Target, the VR protein from Pseudomonas: MLFMDECVELLSAIDARTWFESLVFSARKLGYSKVLYALKPNKEAQNNAAEIMSNFPDDWRRRYDNENYSIIDPTVFHSFSSSLPIPWEDKLYKTQKEKEFAEEARWAGLSHGMTLPIHGPQGQVGMLSLSCDPMSEPEYQKTLKNSLGAATLLRDYAVTSSFNHFQQGSGYTAPHLTPRELEILHWAWAEKTTWEIGKILSLSEPTVEFHFKNIRRKLKVTSRRLAVARAIQLDLISP

Starting nanobody, numbered sequentially along the chain like the target: QVQLQESGGGLVQPGGSLRLSCAASGTDVGRNDMGWYRQAPGKERELVASISSSGRRFYAESVEGRFTISRDNVKNTLYLQMNSLKPEDTAMYYCRDENSSSWGQGTQVTVSS

Predicted complex (target, then binder):
């Protein structure tokens, strides 16, 4: 039986919790006992908009967030610019702050693993991080070599299977835009100004801005340009 | 501080059955992800079965339908019922608490005529 058949089971998960349990089991079969899956709706979203599912140690997760380690974690920087898996090897950690971060991760039991970047079809960005128990360097290199292809496949199925659960299955409700909001987004995509949209739709400029505020809130973006991009990515509008 | 003690291994003929036990202290078997792993001589340690904190059970393909993982939360004990044993099942079997990454010392299972 191919490992791909097990990855397909992720597509059948009914909610985020059962999805993550299946992901963890598949990773453990590859030799990786700890899993972190993080997904942001786009590169410009704030880090606190990320949805994270993890069985990394709770104390480490709290410290990571409290010390804002995402700004020094080289796997985060790598994941924004590449799709290639990156092993947690010494050469990844170049600055003194990065080396100190690596030592703190080692004390938490997170010295060996790899990170697989996520770049979703609708502009989502994130990562799948897989950690194995600390082991000798030869054993770690063997684990990486034997698992890289299967882990990449697991990442692809995890990404594809996660979108409904993180936005629907974890209590997330798909954005419900009113017909008026969709009309406003249509004209914003056509690069009409607030004034022009108001003339087209017979609305005052303050009313148009009110609708943009609601659109930005519903799409979880900070700008009008991002709102248009997100709506295109979610197939909510078309030319 | 987490301690895991496996028992119930032994010598058994092909087709036989064994039940492994893992008594735990310093952790809560009923609230954690727990697993059984095995390692045959000269081979890598492999996951055999796991039970999630929610109670979902997972099995390696090589043992599915033959092995059953379970737990007794009152006794704080994890079990592995092994039926229809084959010579390929011969290994040292280890209990693991996935939350703390703690291992037991292992119990030997040998399947031979």
């Amino acid at each position: 039986m191919l490992f791909m058949d097990e990855c397909v089971e992720l597509l059948s998960a009914i909610d985020a919790r059962t999805w993550f349990e299946s992901l963890v089991f598949s990773a453990r079969k590859l030799g990786y006992s700890k899993v972190l899956y993080a997904l942001k709706p786009n590169k410009e979203a704030q880090n606190n908009a990320a949805e994270i599912m993890s069985n990394f140690p709770d104390d480490w997760r709290r410290r990571y967030d409290n010390e804002n380690y995402s700004i020094i974690d080289p796997t985060v920087f790598h994941s924004f610019s590449s799709s290639l898996p990156i092993p947690w090897e010494d050469k990844l950690y170049k600055t003194q702050k990065e080396k100190e971060f690596a030592e703190e991760a080692r004390w938490a039991g997170l010295s060996h693993g790899m990170t697989l970047p996520i770049h979703g079809p609708q502009g989502q960005v994130g990562m799948l991080s897989l950690s194995c128990d600390p082991m000798s360097e030869p054993e770690y290199q063997k684990t990486l070599k034997n698992s890289l292809g299967a882990a990449t496949l697991l990442r692809d199925y995890a990404v594809t299977s996660s979108f409904n659960h993180f936005q629907q299955g974890s209590g997330y409700t798909a954005p419900h835009l009113t017909p008026r909001e969709l009309e406003i987004l249509h004209w914003a995509w056509a690069e009409k100004t607030t004034w022009e949209i108001g003339k087209i739709l017979s609305l005052s400029e303050p009313t148009v801005e009110f609708h943009f505020k609601n659109i930005r809130r519903k799409l979880k973006v900070t700008s009008r340009r991002l709102a248009v991009a997100r709506a295109i990515q979610l197939d909510l509008i078309s030319p | 501080q987490v301690q895991l003690q496996e028992s119930g291994g032994g010598l058994v003929q092909p087709g036989g059955s064994l039940r492994l036990s893992c008594a735990a202290s310093g952790t809560d078997v009923g609230r954690n992800d727990m697993g059984w792993y095995r390692q045959a001589p000269g081979k890598e340690r492999e996951l055999v079965a796991s039970i999630s904190s929610s109670g979902r059970r997972f099995y390696a393909e090589s043992v599915e339908g033959r092995f059953t993982i379970s737990r007794d939360n009152v006794k704080n004990t994890l079990y592995l019922q092994m039926n229809s044993l084959k010579p390929e099942d011969t290994a040292m079997y280890y209990c693991r608490d996935e939350n703390s990454s703690s291992w037991g010392q292992g119990t030997q299972v040998t399947v031979s005529s």

Every structure and binding outcome here was predicted by computation, and nothing was measured.

## Step 1

Binder Phe58 to Trp and Tyr59 to Phe, both in CDR2, made the modelled interface deteriorate sharply. Phe58 had lain against the target's helical Glu21, Ser22 and Phe25; the larger tryptophan kept Phe25 and reached Lys29 instead. Position 59 lost its faint touch on Phe25. Binder Leu47 also left Phe25, and binder Arg56 traded its salt bridge with target Glu21 for one with Glu9. Neither mutation could be blamed separately, and the starting design remained the incumbent.

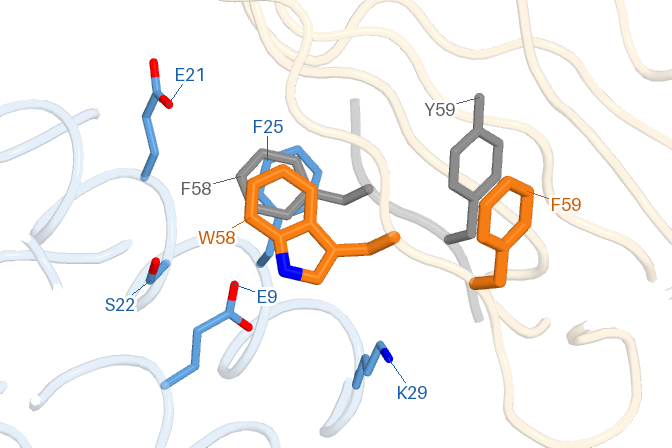
Phe58 to Trp and Tyr59 to Phe near target Glu21, Phe25 and Lys29, with old side chains gray, new ones orange and target residues blue. In every panel, a dashed line is a polar contact in that particular model; some don't hold up in repeat predictions, and the text doesn't count them.

## Step 2

With binder Phe58 to Val alone, the modelled interface deteriorated greatly. No reliable pose emerged. A short, branched side chain probably could not span target Glu21, Ser22 and Phe25 as the ring had.

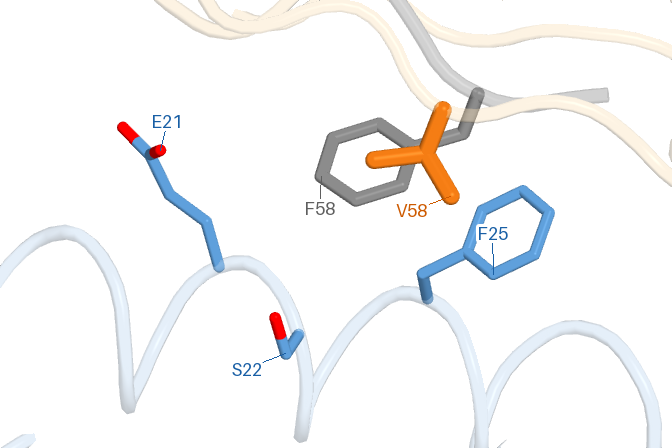
Phe58 to Val beside target Glu21, Ser22 and Phe25.

## Step 3

Binder Arg56 to Lys in CDR2 and Arg96 to Tyr in CDR3 brought a steep deterioration, leaving the modelled complex uncertain. Arg56 had paired with target Glu21 and hydrogen-bonded to Ser22 and the Thr18 backbone, a network lysine is less equipped to supply. Tyrosine removed the charge that had paired with target Asp133. Either loss may have mattered.

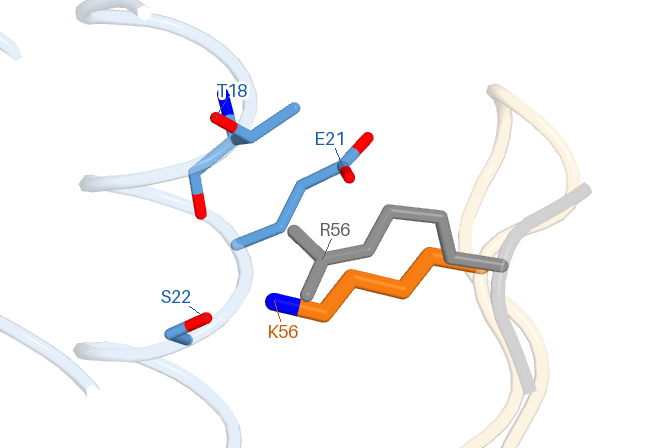
Arg56 to Lys, overlaid on the earlier pose, with target Thr18, Glu21 and Ser22.

## Step 4

After binder Ser52 to Arg in CDR2 and Arg96 to Asn, the modelled interface deteriorated badly and the nanobody could not be placed with confidence. Ser52 had hydrogen-bonded to target Glu21 at close quarters, perhaps leaving little room for arginine. Neutral asparagine could not preserve the salt bridge to target Asp133.

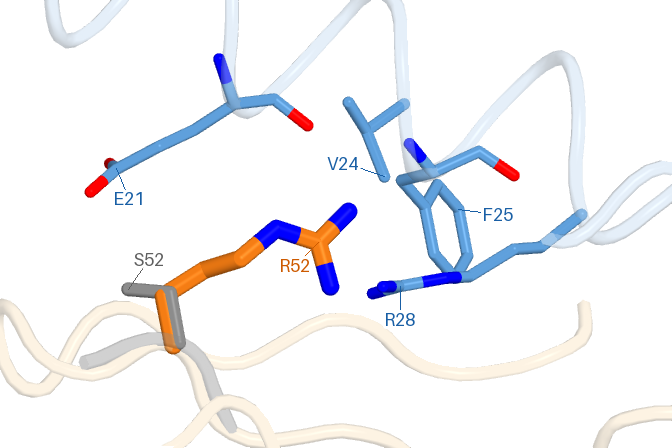
Ser52 to Arg, overlaid on the earlier pose, with target Glu21, Val24, Phe25 and Arg28.

## Step 5

Binder Phe58 to Met with Arg96 to Ala also caused a large deterioration of the modelled interface. No dependable pose remained. A flexible chain replaced the ring against target Phe25 while the charge facing target Asp133 disappeared, so the effects could not be separated.

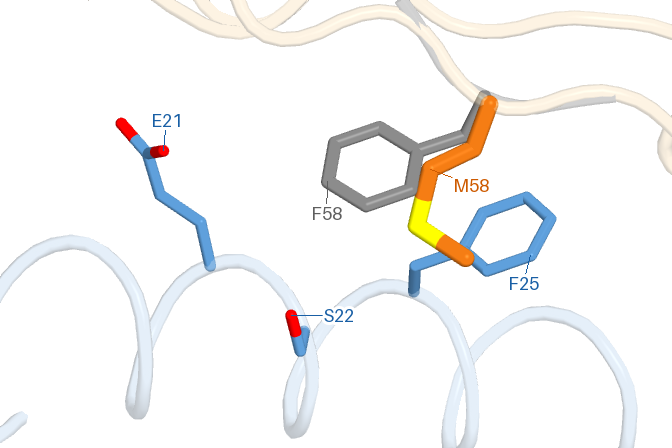
Phe58 to Met, overlaid on the earlier pose, with target Glu21, Ser22 and Phe25.

## Step 6

Binder Ser52 to Thr improved the modelled interface and was carried forward as the new incumbent. Like serine, threonine both hydrogen-bonded to target Glu21 and rested against it. Its extra methyl group may have tightened the fit or steadied the loop, but the unchanged contacts did not explain the gain.

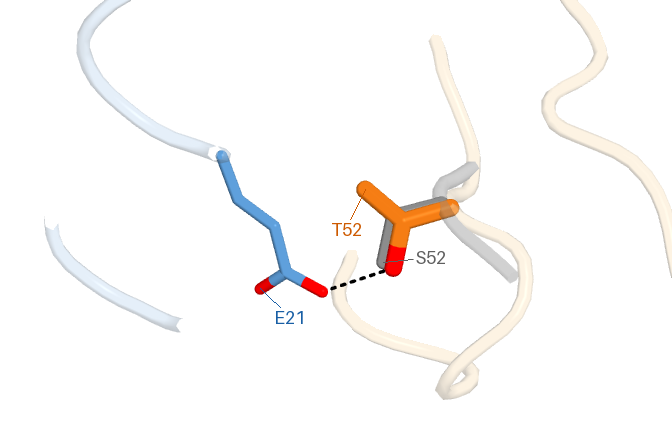
Ser52 to Thr beside target Glu21.

## Step 7

Pairing binder Ser53 to Lys with Arg56 to Val, both in CDR2, made the modelled interface deteriorate severely, with no trustworthy pose. Ser53 had only grazed target Arg17, where a lysine might meet charge repulsion. Valine could supply none of Arg56's polar bonds to target Thr18, Glu21 and Ser22.

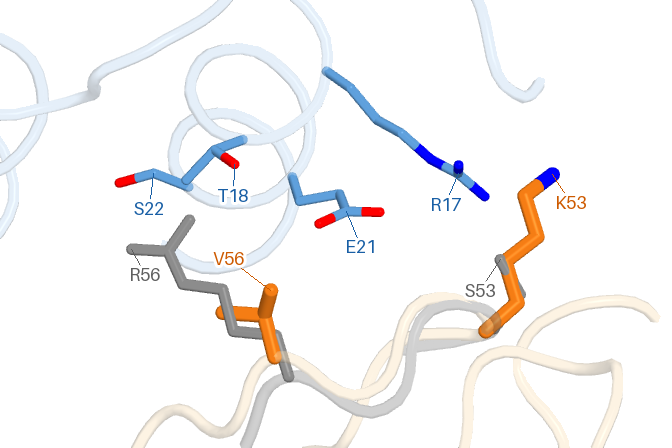
Ser53 to Lys and Arg56 to Val near target Arg17, Thr18, Glu21 and Ser22.

## Step 8

With binder Ser54 to Thr in CDR2 and Arg96 to Lys, the modelled interface improved, and both mutations joined Thr52 in the incumbent. Thr54 kept the hydrogen bond to target Glu21, and Lys96 kept the salt bridge to target Asp133. Binder Ser101 now settled against Asp133, while binder Thr52 gave up its hydrogen bond to Glu21. This step alone could not divide the credit.

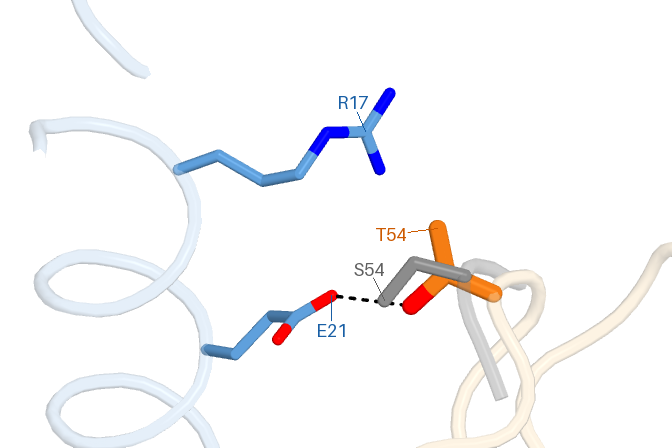
Ser54 to Thr with target Arg17 and Glu21.

## Step 9

A large deterioration of the modelled interface followed binder Asp33 to Trp in CDR1 and Ser101 to Lys in CDR3. The pose became uncertain. Asp33 had formed a salt bridge with target Arg28, which bulky, neutral tryptophan could not replace. Ser101 had nestled against target Asp133 and hydrogen-bonded to it; lysine offered a complementary charge but may have been too long.

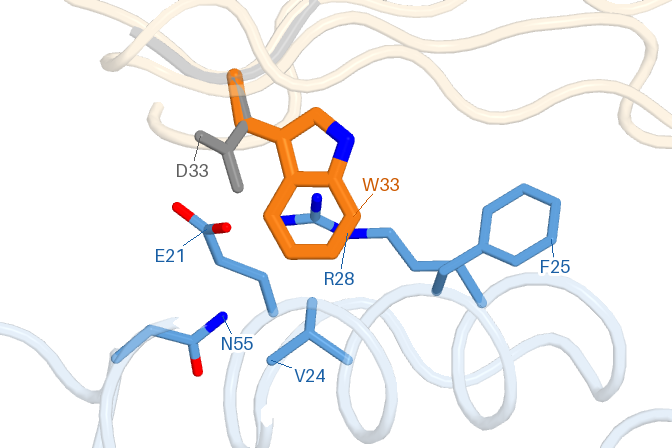
Asp33 to Trp, overlaid on the earlier pose, with target Glu21, Val24, Phe25 and Arg28.

## Step 10

Binder Phe58 to Ile made the modelled interface deteriorate markedly. Isoleucine still met target Glu21 and Phe25 but missed Ser22, and binder Ser50 came against Phe25. Farther away, binder Glu61 sat near the like-charged target Asp5, and binder Ser101 lost its hydrogen bond to target Asp133. Hydrophobicity alone apparently could not replace the ring's shape.

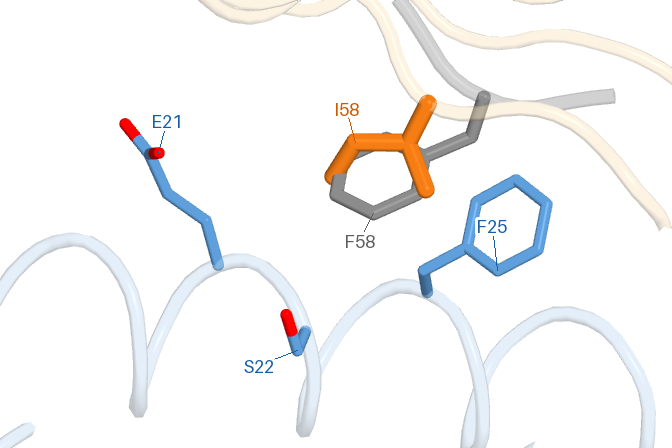
Phe58 to Ile beside target Glu21, Ser22 and Phe25.

## Step 11

Under binder Ser50 to Ala in CDR2, the modelled interface deteriorated heavily. Both residues merely brushed target Phe25, and the visible loss was elsewhere, in the hydrogen bond from binder Ser101 to target Asp133. The local contacts did not account for so large an effect.

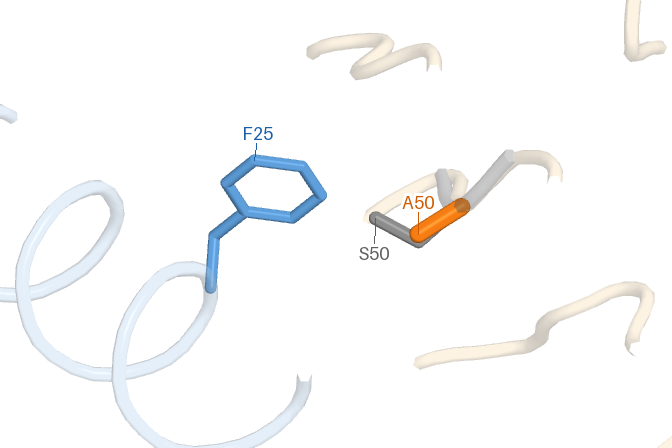
Ser50 to Ala near target Phe25.

## Step 12

Binder Arg56 to Phe, on its own, produced a severe deterioration of the modelled interface. No convincing pose was found. The ring had neither a charge for target Glu21 nor hydrogen-bond donors for Ser22 and the Thr18 backbone, suggesting that this site needed arginine's polar head as well as its size.

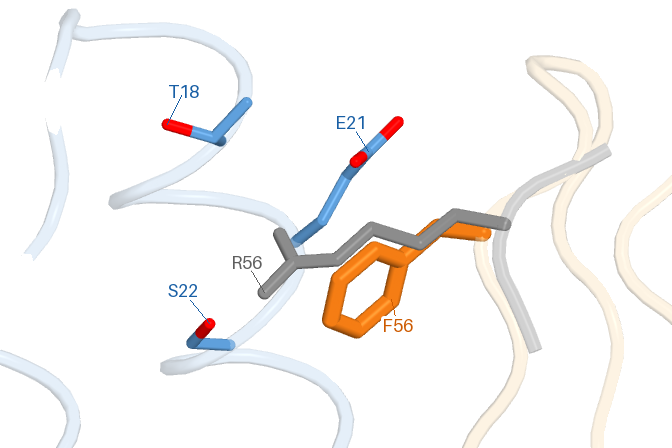
Arg56 to Phe, overlaid on the earlier pose, with target Thr18, Glu21 and Ser22.

## Step 13

The mutation of binder Ser101 to His made the modelled interface deteriorate sharply. Histidine kept the hydrogen bond to target Asp133 and extended its packing to Lys34 and Pro134, but binder Glu98 lost its backbone hydrogen bond to target Lys34. The larger side chain may have nudged CDR3 away from that strand, at a cost the added contacts did not repay.

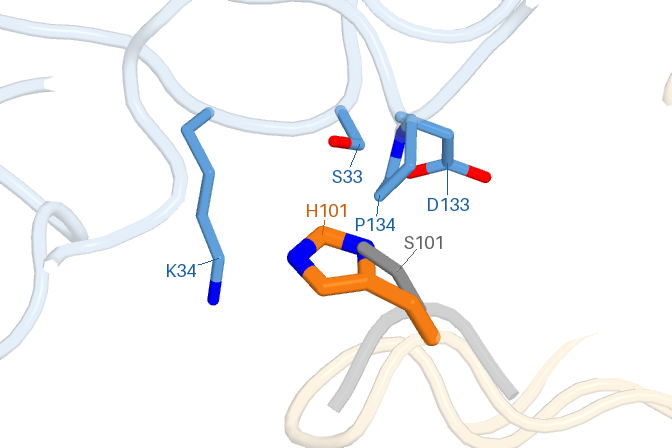
Ser101 to His among target Ser33, Lys34, Asp133 and Pro134.

## Step 14

With binder Thr52 to Ile and Arg56 to His, the modelled interface deteriorated greatly and no pose was credible. Thr52 had rested on target Glu21, and isoleucine put a larger, nonpolar group beside that acid. Short, mostly neutral histidine was unlikely to reproduce Arg56's bonds to target Thr18, Glu21 and Ser22. Their separate effects were unresolved.

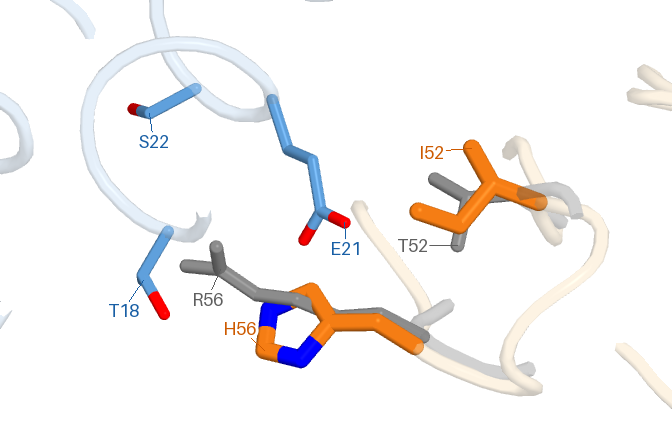
Thr52 to Ile and Arg56 to His near target Thr18, Glu21 and Ser22.

## Step 15

Binder Phe58 to Ser led to a large deterioration of the modelled interface. Serine reached target Phe25 but no longer Glu21 or Ser22. Binder Ser50 moved against Phe25, and binder Arg56 lost its salt bridge to Glu21, so the ring may also have supported its neighbour's polar contacts.

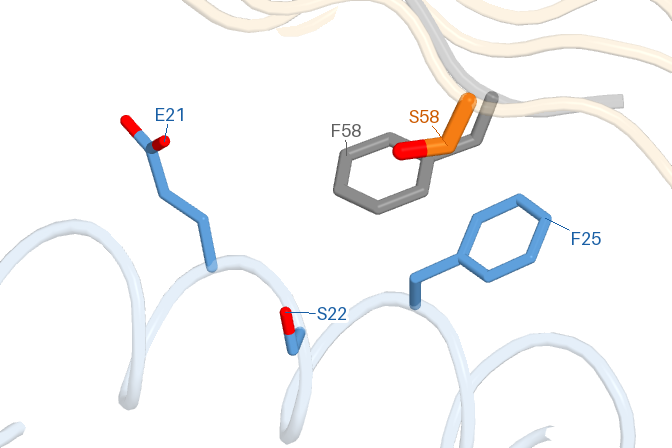
Phe58 to Ser beside target Glu21, Ser22 and Phe25.

## Step 16

Reverting binder Lys96 to Arg made the modelled interface deteriorate, though less drastically. The salt bridge to target Asp133 survived and binder Trp103 gained a hydrogen bond to that aspartate, but binder Ser101 lost its hold on it. This isolated a benefit of lysine, whose smaller head probably let Ser101 share Asp133.

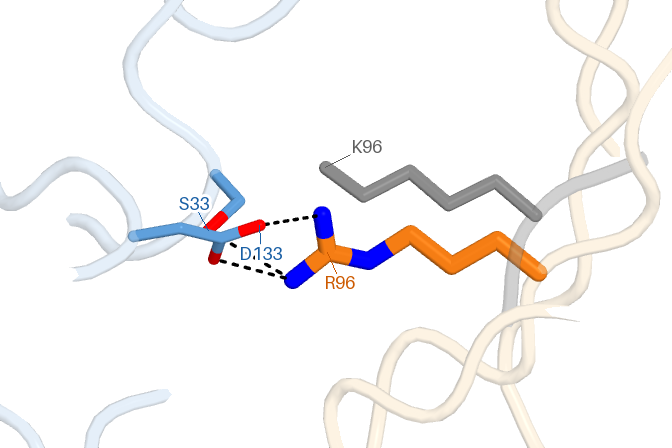
Lys96 to Arg near target Ser33 and Asp133.

## Step 17

Binder Tyr59 to Val deteriorated the modelled interface as well. Both side chains only skimmed target Phe25, so the contacts offered no explanation; tyrosine may have helped support the nanobody's own fold.

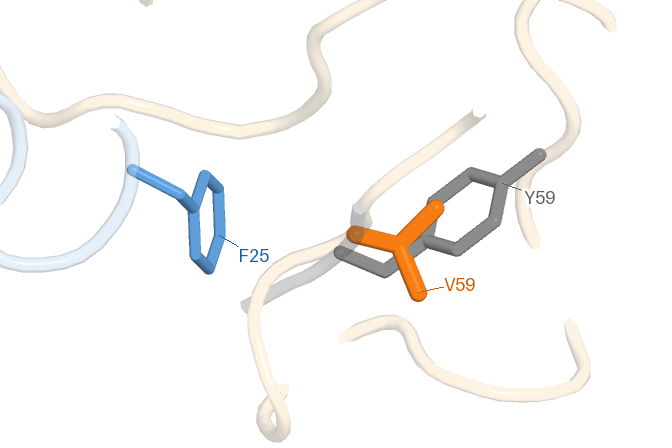
Tyr59 to Val near target Phe25.

## Final design

The best design was the incumbent from step 8, carrying Ser52 to Thr, Ser54 to Thr and Arg96 to Lys. Its modelled interface was confidently placed and greatly improved over the start.

Final sequence: QVQLQESGGGLVQPGGSLRLSCAASGTDVGRNDMGWYRQAPGKERELVASITSTGRRFYAESVEGRFTISRDNVKNTLYLQMNSLKPEDTAMYYCKDENSSSWGQGTQVTVSS

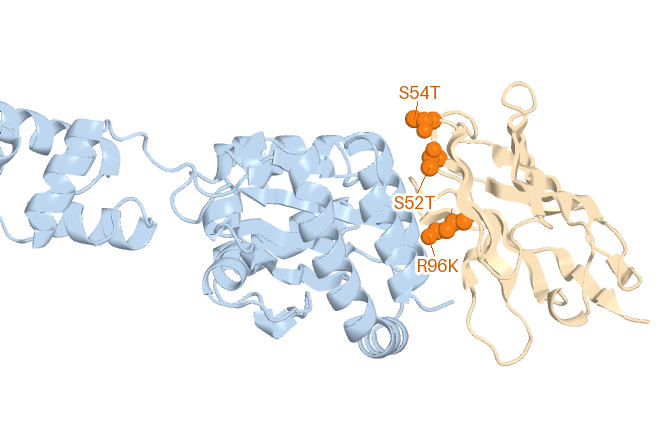
The final complex, target pale blue and binder pale orange, with side chains that differ from the start as orange spheres.

## What the predictions favor

Along the target's helix, the predictions favor binder Phe58 across Glu21, Ser22 and Phe25, and binder Arg56 bonding to Thr18, Glu21 and Ser22. Every variant replacing either fared far worse. Small hydroxyl-bearing side chains suit binder positions 52 and 54 beside target Glu21, although threonine's benefit was isolated only at 52.

Target Arg28 is met by the binder's acidic Asp33 and Glu98, with framework Leu47 covering it and Phe25. The binder's Glu98 and Asn99 make backbone hydrogen bonds to target Lys34, its Glu44 pairs with target Lys142, and its Glu61 rests on target Met1. These contacts persisted in the final model but were not tested individually. At target Asp133, the predictions favor lysine at binder position 96 with a small serine at 101.

The modelled outcomes argue against removing these complementary charges, adding bulk at 101 merely to gain contacts, or treating the binder's Ser50 and Tyr59 as free to change because they hardly meet the target.